# Nanobody variants against a pyrophosphokinase

The target is 2-amino-4-hydroxy-6-hydroxymethyldihydropteridine pyrophosphokinase from Ignavibacteriota.

Target sequence: MTKVYLALGGNVGNVINNFQKVIEVLLQNERIKNIESSSIYETKPYGDVEQNNFINSVISFDTDMNLEKLFDYTKNLEKKIGRKKSEVWGPREIDIDILLFGNNIVKNKKVTIPHKDLINRDFVLVPLLELNEELKHPATKKKIKEYLLKLKHNYIVKKLNETILK

Starting nanobody (the binder, numbered sequentially): QVQLVESGGGLVQAGGSLRLSCAASGFTFRILATHWYRQAPGKEREWVAAISSSGGIPHYADSVKGRFTISRDNAKNTVYLQMNSLKPEDTAVYYCNVRAGRPGRRTPEYWGQGTQVTVSA

Co-folded model of the target and the binder:
Amino acid sequence: MTKVYLALGGNVGNVINNFQKVIEVLLQNERIKNIESSSIYETKPYGDVEQNNFINSVISFDTDMNLEKLFDYTKNLEKKIGRKKSEVWGPREIDIDILLFGNNIVKNKKVTIPHKDLINRDFVLVPLLELNEELKHPATKKKIKEYLLKLKHNYIVKKLNETILK
Amino acid sequence: QVQLVESGGGLVQAGGSLRLSCAASGFTFRILATHWYRQAPGKEREWVAAISSSGGIPHYADSVKGRFTISRDNAKNTVYLQMNSLKPEDTAVYYCNVRAGRPGRRTPEYWGQGTQVTVSA
């Protein structure tokens, strides 16, 4: 079994309900075990497009799926939950990104693992550390908390009181 | 305090039908998904079917597709497994597995004690 971390995000529609739908679908998949979720954060949008604040969270689980199947599975899930498509950096109903796939380092046409933004965003690092305080970057071997301490930009506006599961 | 009670097992001839029930009690938080597993003597436990509490599309193992139907009755907090066209290979102890949500971080799992299904040739 491989430990996986997914980033969840969105700023269109009922985003927390969409996160709940993600977890409900994952719970029905027999190849997915030990689902955990971080707190939910409201964050400023990344990029130059004016849009609403985002809701972000991270989830972890164990799986015996290979990376390619997991990637296709997550993209299919995005389509099922999100009915509208937007431009690359525009408003979104749901984004699901693979942050880590065990300690693997993969870069191909389909996917980059660790995710290219793994260490660049407080709304990724903070919830990651909630799930695993001792997490290390697979390539650099540095603790993830070291990258958080070096960030100069704050995207997190607040930690919400709600959890994905009620 | 939390209990899952499977029932409806028994002895049946090949080609016959049985309906299993998984009744949940003592939960103070939402049940999010229910799975059926089975274990034949000397074999590892295998997954059979799953259904969500929100009424999503059920999922089945290839070996049971078209023969088994999983369903739920939210008023009774019970999940059913209708097993038709039973084969001797379906002989096993059938276990209910519930995945629950509660405020916080984790989705705990709970198991029943199992019910025996025996399919004679």
């Amino acid at each position: 079994m491989t430990k996986v971390y997914l980033a969840l995000g969105g700023n269109v529609g009922n985003v927390i309900n969409n996160f709940q739908k993600v977890i409900e679908v994952l719970l029905q998949n027999e190849r997915i075990k030990n689902i955990e979720s971080s707190s939910i954060y409201e964050t400023k949008p990344y990029g130059d497009v004016e849009q609403n604040n985002f809701i972000n969270s991270v989830i972890s689980f164990d799986t015996d799926m290979n990376l390619e199947k997991l990637f296709d599975y997550t993209k299919n899930l995005e389509k099922k939950i999100g009915r509208k498509k937007s431009e690359v950096w525009g408003p979104r109903e749901i984004d699901i990104d693979i942050l880590l796939f065990g300690n693997n380092i993969v870069k191909n046409k389909k996917v980059t693992i660790p995710h290219k933004d793994l260490i660049n965003r407080d709304f990724v690092l903070v919830p990651l550390l909630e799930l695993n305080e001792e997490l290390k970057h697979p390539a650099t071997k540095k603790k993830i908390k070291e990258y958080l301490l070096k960030l100069k930009h704050n995207y997190i506006v607040k930690k919400l009181n709600e959890t994905i599961l009620k | 305090q939390v209990q899952l009670v499977e029932s409806g097992g028994g002895l049946v001839q090949a080609g016959g039908s049985l309906r299993l029930s998984c009744a949940a009690s003592g939960f103070t938080f939402r049940i999010l998904a229910t799975h059926w597993y089975r274990q034949a003597p000397g074999k590892e436990r295998e997954w059979v079917a799953a259904i969500s509490s929100s009424g999503g599309i059920p999922h089945y193992a290839d070996s049971v597709k078209g023969r088994f139907t999983i369903s739920r009755d939210n008023a009774k907090n019970t999940v059913y497994l209708q097993m038709n066209s039973l084969k001797p290979e379906d002989t096993a102890v059938y276990y209910c597995n519930v995945r629950a949500g509660r405020p916080g971080r984790r989705t705990p799992e709970y198991w029943g004690q199992g019910t025996q299904v025996t399919v004679s040739a």

All structures and binding changes here are computational predictions, not experimental observations.

## 1. p.Gly104Phe

Q: Binder Gly104, in CDR3, only grazes target Ser37, Thr163 and Leu165. What does phenylalanine do here?

A: It is predicted to impair binding severely, and the starting design remains the incumbent, or best so far. The variant cannot be placed reliably on the target, perhaps because the large ring lacks room.

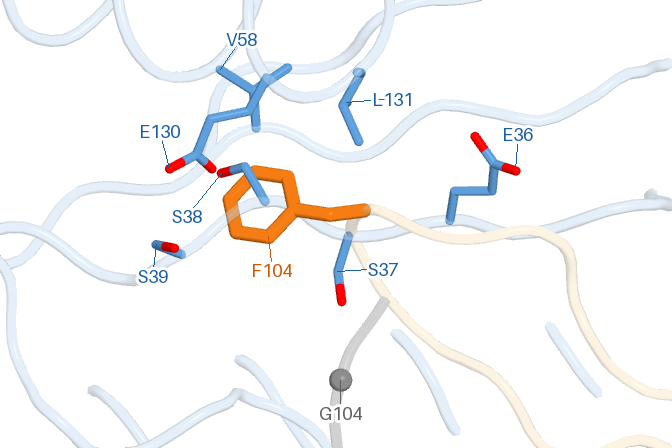
p.Gly104Phe laid onto the earlier design's pose near target Glu36, Ser37 and Leu131, with the old side chain gray, the new one orange and target residues blue. Here and below, any dashes link polar atoms that lie close in one sampled model; the discussion ignores those that don't recur across predictions.

## 2. p.His59Arg

Q: Binder His59, in CDR2, rests against target Gln28. How does arginine compare?

A: Predicted affinity increases, making this variant the incumbent. Arg59 hydrogen-bonds to the backbone of target Gln28 and forms a salt bridge with target Glu30. Its reach and positive charge probably suit this acidic spot.

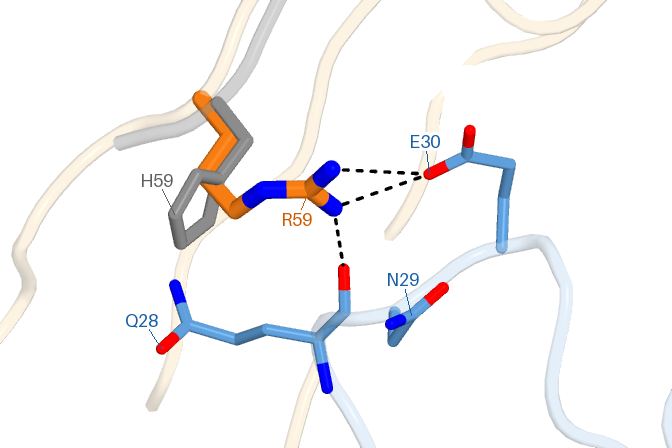
p.His59Arg with target Gln28, Asn29 and Glu30.

## 3. p.Phe29Gly

Q: Binder Phe29, in CDR1, has no lasting contact with the target. What follows from removing its side chain?

A: The variant outperforms in silico and becomes the incumbent. Gly29 makes no lasting contact either, but binder Arg30 gains a salt bridge with target Glu24, and binder Leu32 meets target Glu24 and Leu165. Some CDR3 contacts disappear. The benefit seems indirect, possibly from letting CDR1 settle differently.

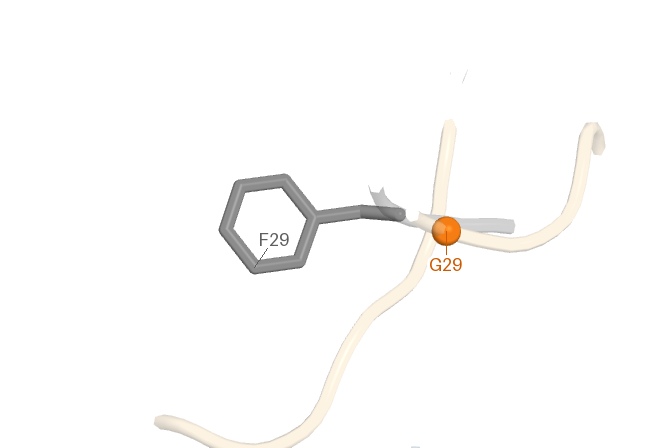
p.Phe29Gly, with no target residue close enough to draw.

## 4. p.Arg106Met

Q: Binder Arg106, in CDR3, lies against target Glu36 and forms a salt bridge with it. What happens with methionine?

A: Predicted affinity decreases sharply, so the incumbent stays. Met106 still touches target Glu36, but its salt bridge is gone, as is that of binder Arg105. A similar shape apparently cannot replace positive charge.

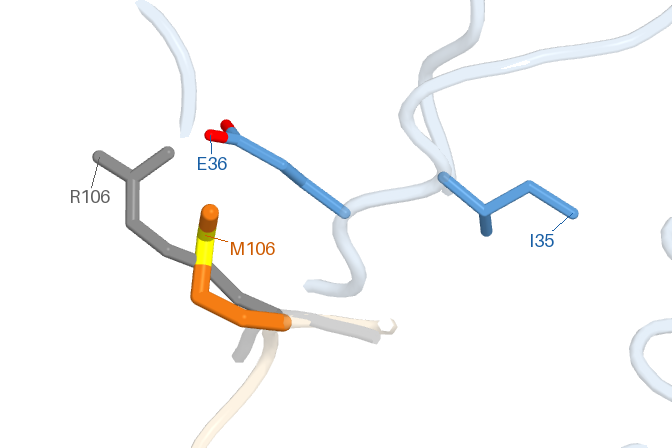
p.Arg106Met with target Ile35 and Glu36.

## 5. p.Ala33Leu and p.Ile51Val

Q: Binder Ala33, in CDR1, touches target Leu27, while binder Ile51, in CDR2, brushes target Gln28. How do leucine and valine fare together?

A: The pair is expected to hurt badly and is dropped. No dependable complex emerges. Leucine may crowd target Leu27, but neither mutation is tested alone.

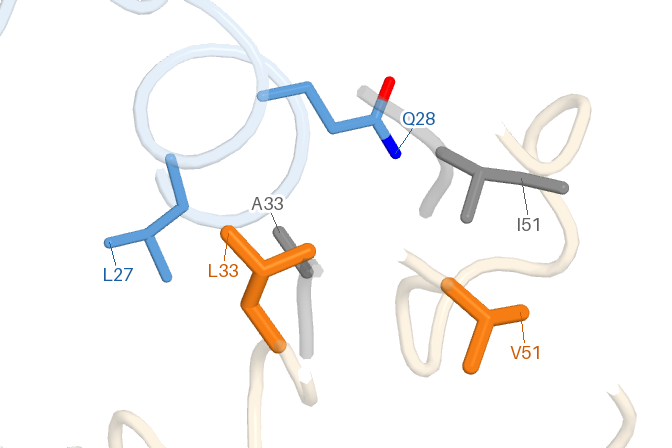
p.Ala33Leu and p.Ile51Val with target Leu27 and Gln28.

## 6. p.Ser52Phe

Q: Binder Ser52, in CDR2, makes only glancing contact with target Gln28. What does an aromatic ring change?

A: The variant underperforms heavily in silico and is discarded. Its position on the target is uncertain. The ring may be too bulky, since light contact need not mean spare room.

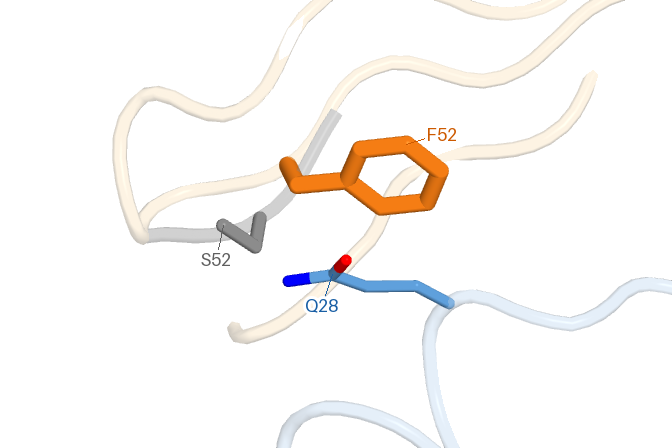
p.Ser52Phe with target Gln28.

## 7. p.Thr107Leu

Q: Binder Thr107, in CDR3, contacts target Leu27 and hydrogen-bonds to the backbone of target Ile35. What is leucine's effect?

A: It is predicted to impair binding greatly, and threonine stays. Leu107 touches target Leu27, Ile35 and Leu165 and has a backbone hydrogen bond with Ile35, but lacks threonine's hydroxyl. Binder Leu32 and Pro103 also lose contacts, suggesting that the extra bulk displaces them.

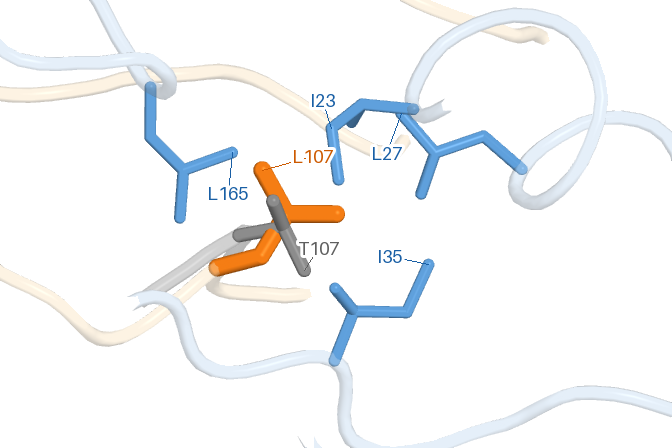
p.Thr107Leu with target Ile23, Leu27, Ile35 and Leu165.

## 8. p.Arg59His

Q: Binder Arg59 touches target Gln28, hydrogen-bonds to its backbone and pairs with target Glu30. What does restoring histidine do?

A: Predicted affinity decreases steeply, so arginine is retained. His59 keeps the Gln28 contact but loses the hydrogen bond and salt bridge, supporting the value of a long, positive side chain.

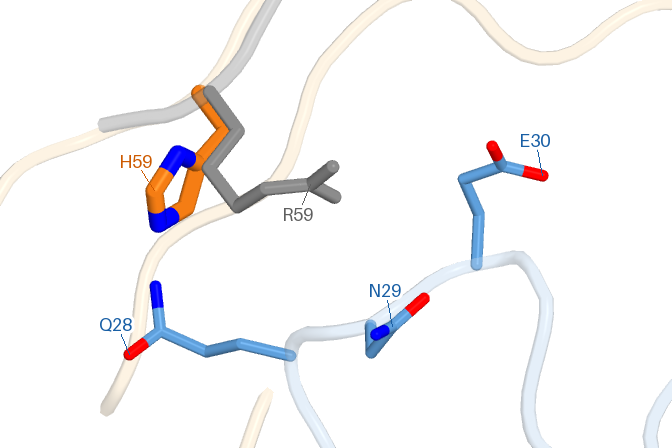
p.Arg59His with target Gln28, Asn29 and Glu30.

## 9. p.Arg106Asn

Q: Binder Arg106 holds its salt bridge with target Glu36. How does the shorter, polar asparagine perform?

A: It is expected to hurt and is not kept. Asn106 only skims target Ile35, Glu36 and Leu165. Binder Glu109 gains a salt bridge with target Lys33, but this apparently cannot offset the missing charge at 106.

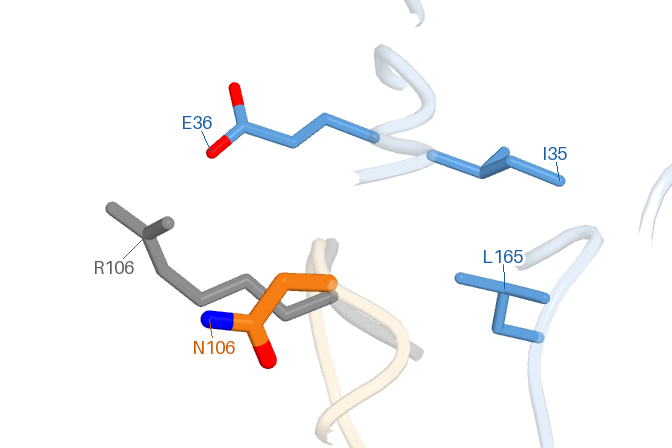
p.Arg106Asn with target Ile35, Glu36 and Leu165.

## 10. p.Pro103Ile

Q: Binder Pro103, in CDR3, sits against target Lys166. What comes of isoleucine here?

A: The variant underperforms in silico, leaving the incumbent in place. Ile103 has no persistent target contact, and binder Arg105 loses its hydrogen bond to the backbone of target Leu131. Proline's rigidity may hold the loop in shape.

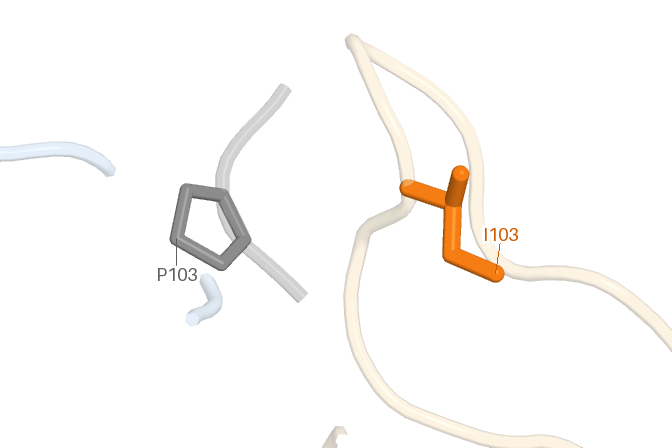
p.Pro103Ile, with the old binder laid onto the new pose and no target residue close enough to draw.

## 11. p.Ala50Gln and p.Arg105Lys

Q: Binder Ala50, in CDR2, grazes target Gln28. Binder Arg105, in CDR3, forms a salt bridge with target Glu36, touches Leu131 and hydrogen-bonds to the backbones of Ser37, Glu130 and Leu131. What do glutamine and lysine do together?

A: They are predicted to impair binding severely, and neither is kept. The modelled complex is unreliable. Lysine may fail to reproduce arginine's hydrogen bonds, or glutamine may crowd the interface; this variant cannot separate the two.

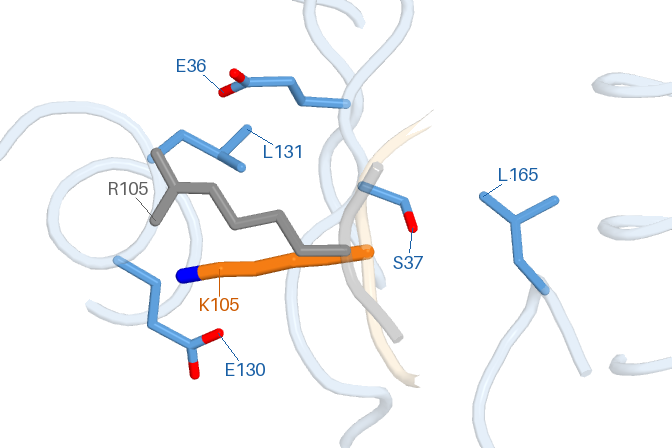
p.Arg105Lys with target Glu36, Ser37, Glu130, Leu131 and Leu165.

## 12. p.Gly104Pro

Q: Binder Gly104 now hydrogen-bonds through its backbone to target Thr163. How does proline fare?

A: The mutation is expected to help and joins the incumbent. Pro104 trades that bond for close contact with target Thr163, while binder Arg30 gains a backbone hydrogen bond with target Lys166. A compact ring may stiffen CDR3 without phenylalanine's bulk.

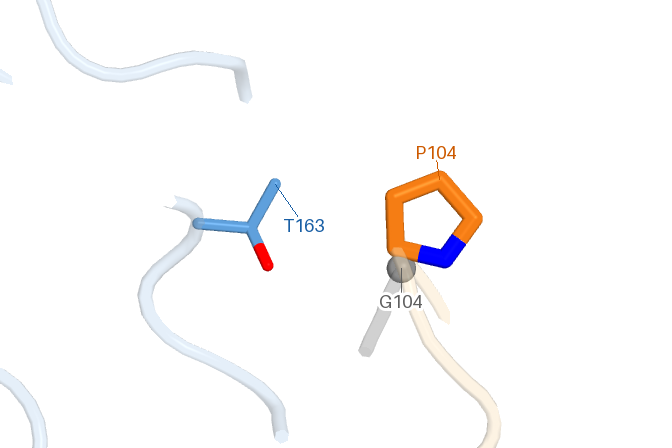
p.Gly104Pro with target Thr163.

## 13. p.Ser52Phe

Q: Binder Ser52 now nestles against target Glu24 and Gln28. What does phenylalanine do in this setting?

A: Predicted affinity again decreases sharply, and serine stays. Once more, no trustworthy binding arrangement appears. The same result in two backgrounds suggests limited space beside this target helix.

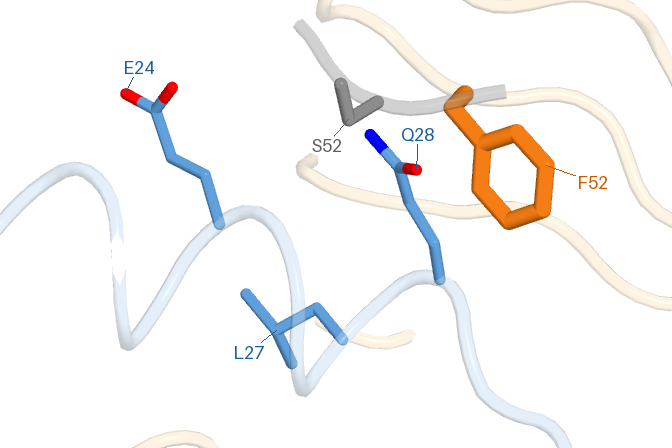
p.Ser52Phe with target Glu24, Leu27 and Gln28.

## 14. p.Ser53Arg and p.Arg106Lys

Q: Binder Ser53, in CDR2, brushes target Glu24, and binder Arg106 now touches target Glu36 without a salt bridge. What happens with arginine at 53 and lysine at 106?

A: This variant outperforms in silico, and both mutations enter the incumbent. Arg53 forms a salt bridge with target Glu24, while binder Arg30 loses its own and hydrogen-bonds to target Gln20. Lys106 stays against target Glu36, preserving the positive charge that methionine and asparagine lack. The new bridge may contribute, but neither mutation can be credited alone.

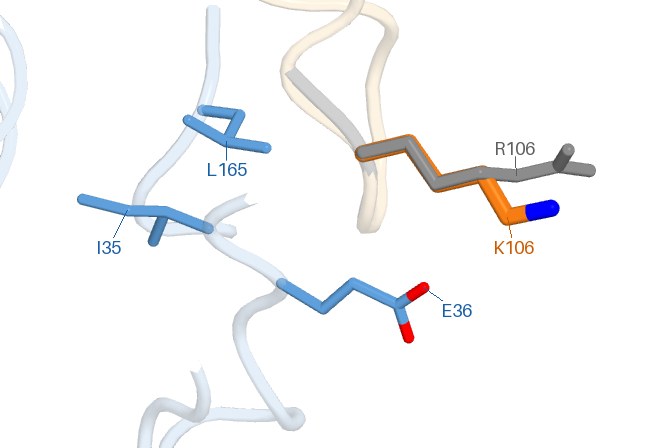
p.Arg106Lys with target Ile35, Glu36 and Leu165.

## 15. p.Pro103Thr

Q: Binder Pro103 now contacts target Leu165 and Lys166. How does threonine compare?

A: It is predicted to impair binding, so proline remains. Thr103 only grazes target Leu165, and binder Arg30 loses its hold on target Gln20 and Lys166. As with isoleucine, the wider losses suggest that proline organizes its surroundings.

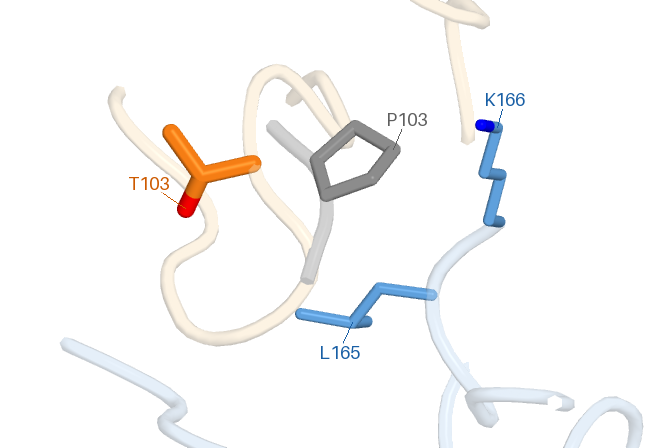
p.Pro103Thr with target Leu165 and Lys166.

## 16. p.Arg30Asp

Q: Binder Arg30, in CDR1, hydrogen-bonds to target Gln20, touches target Lys166 and shares a backbone hydrogen bond with it. What does reversing its charge do?

A: Predicted affinity is essentially unchanged, and the incumbent stays. Asp30 loses the Gln20 bond but keeps the Lys166 interactions. Charge seems to matter little here.

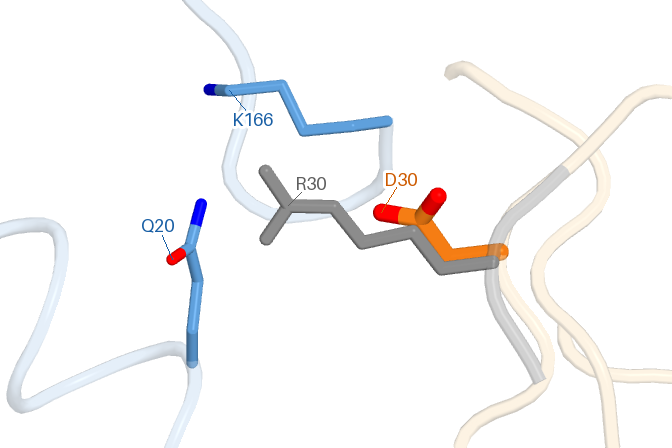
p.Arg30Asp with target Gln20 and Lys166.

## 17. p.Arg59Lys

Q: Binder Arg59 now touches target Gln28 and Asn29 and forms a salt bridge with target Glu30. What changes with lysine?

A: The variant performs about equally in silico, so arginine stays. Lys59 loses the Asn29 contact but retains the Gln28 contact and the salt bridge. Reaching Glu30 with a positive charge appears to be what counts.

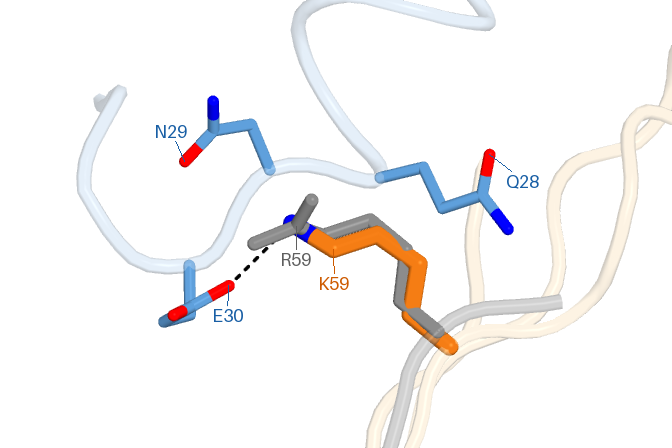
p.Arg59Lys with target Gln28, Asn29 and Glu30.

## 18. p.Arg30Leu

Q: Binder Arg30 engages target Gln20 and Lys166. What is the effect of hydrophobic leucine?

A: It is expected neither to help nor to hurt appreciably, and is not adopted. Like aspartate, Leu30 gives up Gln20 while keeping the contact and backbone bond with Lys166, which apparently need no particular side chain.

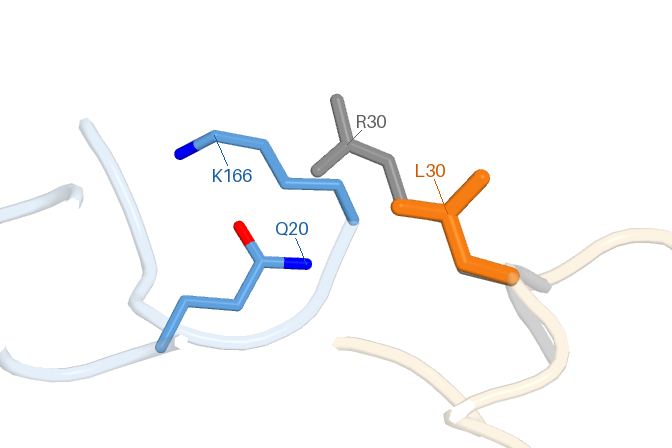
p.Arg30Leu with target Gln20 and Lys166.

## The resulting design

The best design is variant 14, carrying p.Phe29Gly, p.Ser53Arg, p.His59Arg, p.Gly104Pro and p.Arg106Lys. It far outperforms the starting nanobody in silico, and its interface is predicted with confidence.

Final sequence: QVQLVESGGGLVQAGGSLRLSCAASGFTGRILATHWYRQAPGKEREWVAAISRSGGIPRYADSVKGRFTISRDNAKNTVYLQMNSLKPEDTAVYYCNVRAGRPPRKTPEYWGQGTQVTVSA

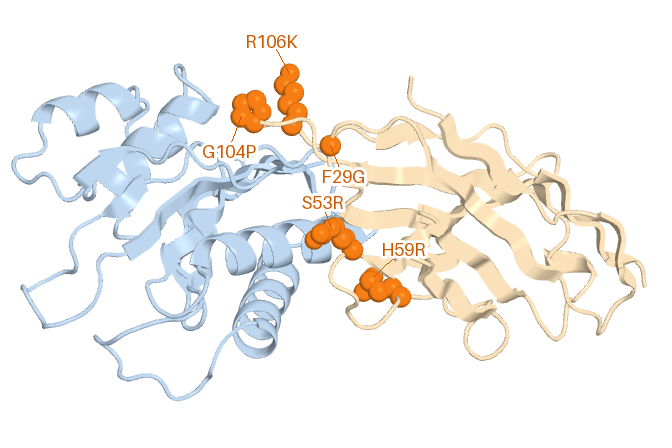
The whole final complex, with the target pale blue, the binder pale orange and side chains that differ from the start as orange spheres.

## What this target wants

The modelled interface centers on target Leu27 and Gln28. Binder Leu32, Ala33, Arg99 and Thr107 surround Leu27, and binder His35 and Arg99 hydrogen-bond to its backbone. CDR2 covers Gln28, while binder Arg105 reaches target Glu36, Ser37, Glu130 and Leu131.

The predictions favor positive side chains facing the target's glutamates: arginine or lysine at binder 59 for Glu30, and at 106 for Glu36. Arginine at 53 pairs with Glu24, though it is tested only alongside another mutation. They also favor prolines at binder 103 and 104, threonine at 107, small serine at 52 and glycine at the noncontacting position 29. Binder position 30 accepts positive, negative or hydrophobic side chains.

The predictions disfavor phenylalanine at binder 52 or 104, leucine at 107, histidine at 59, neutral residues at 106 and replacing Pro103. Binder Ala33, Ala50, Ile51 and Arg105 are safest left alone, although the evidence comes only from paired mutations.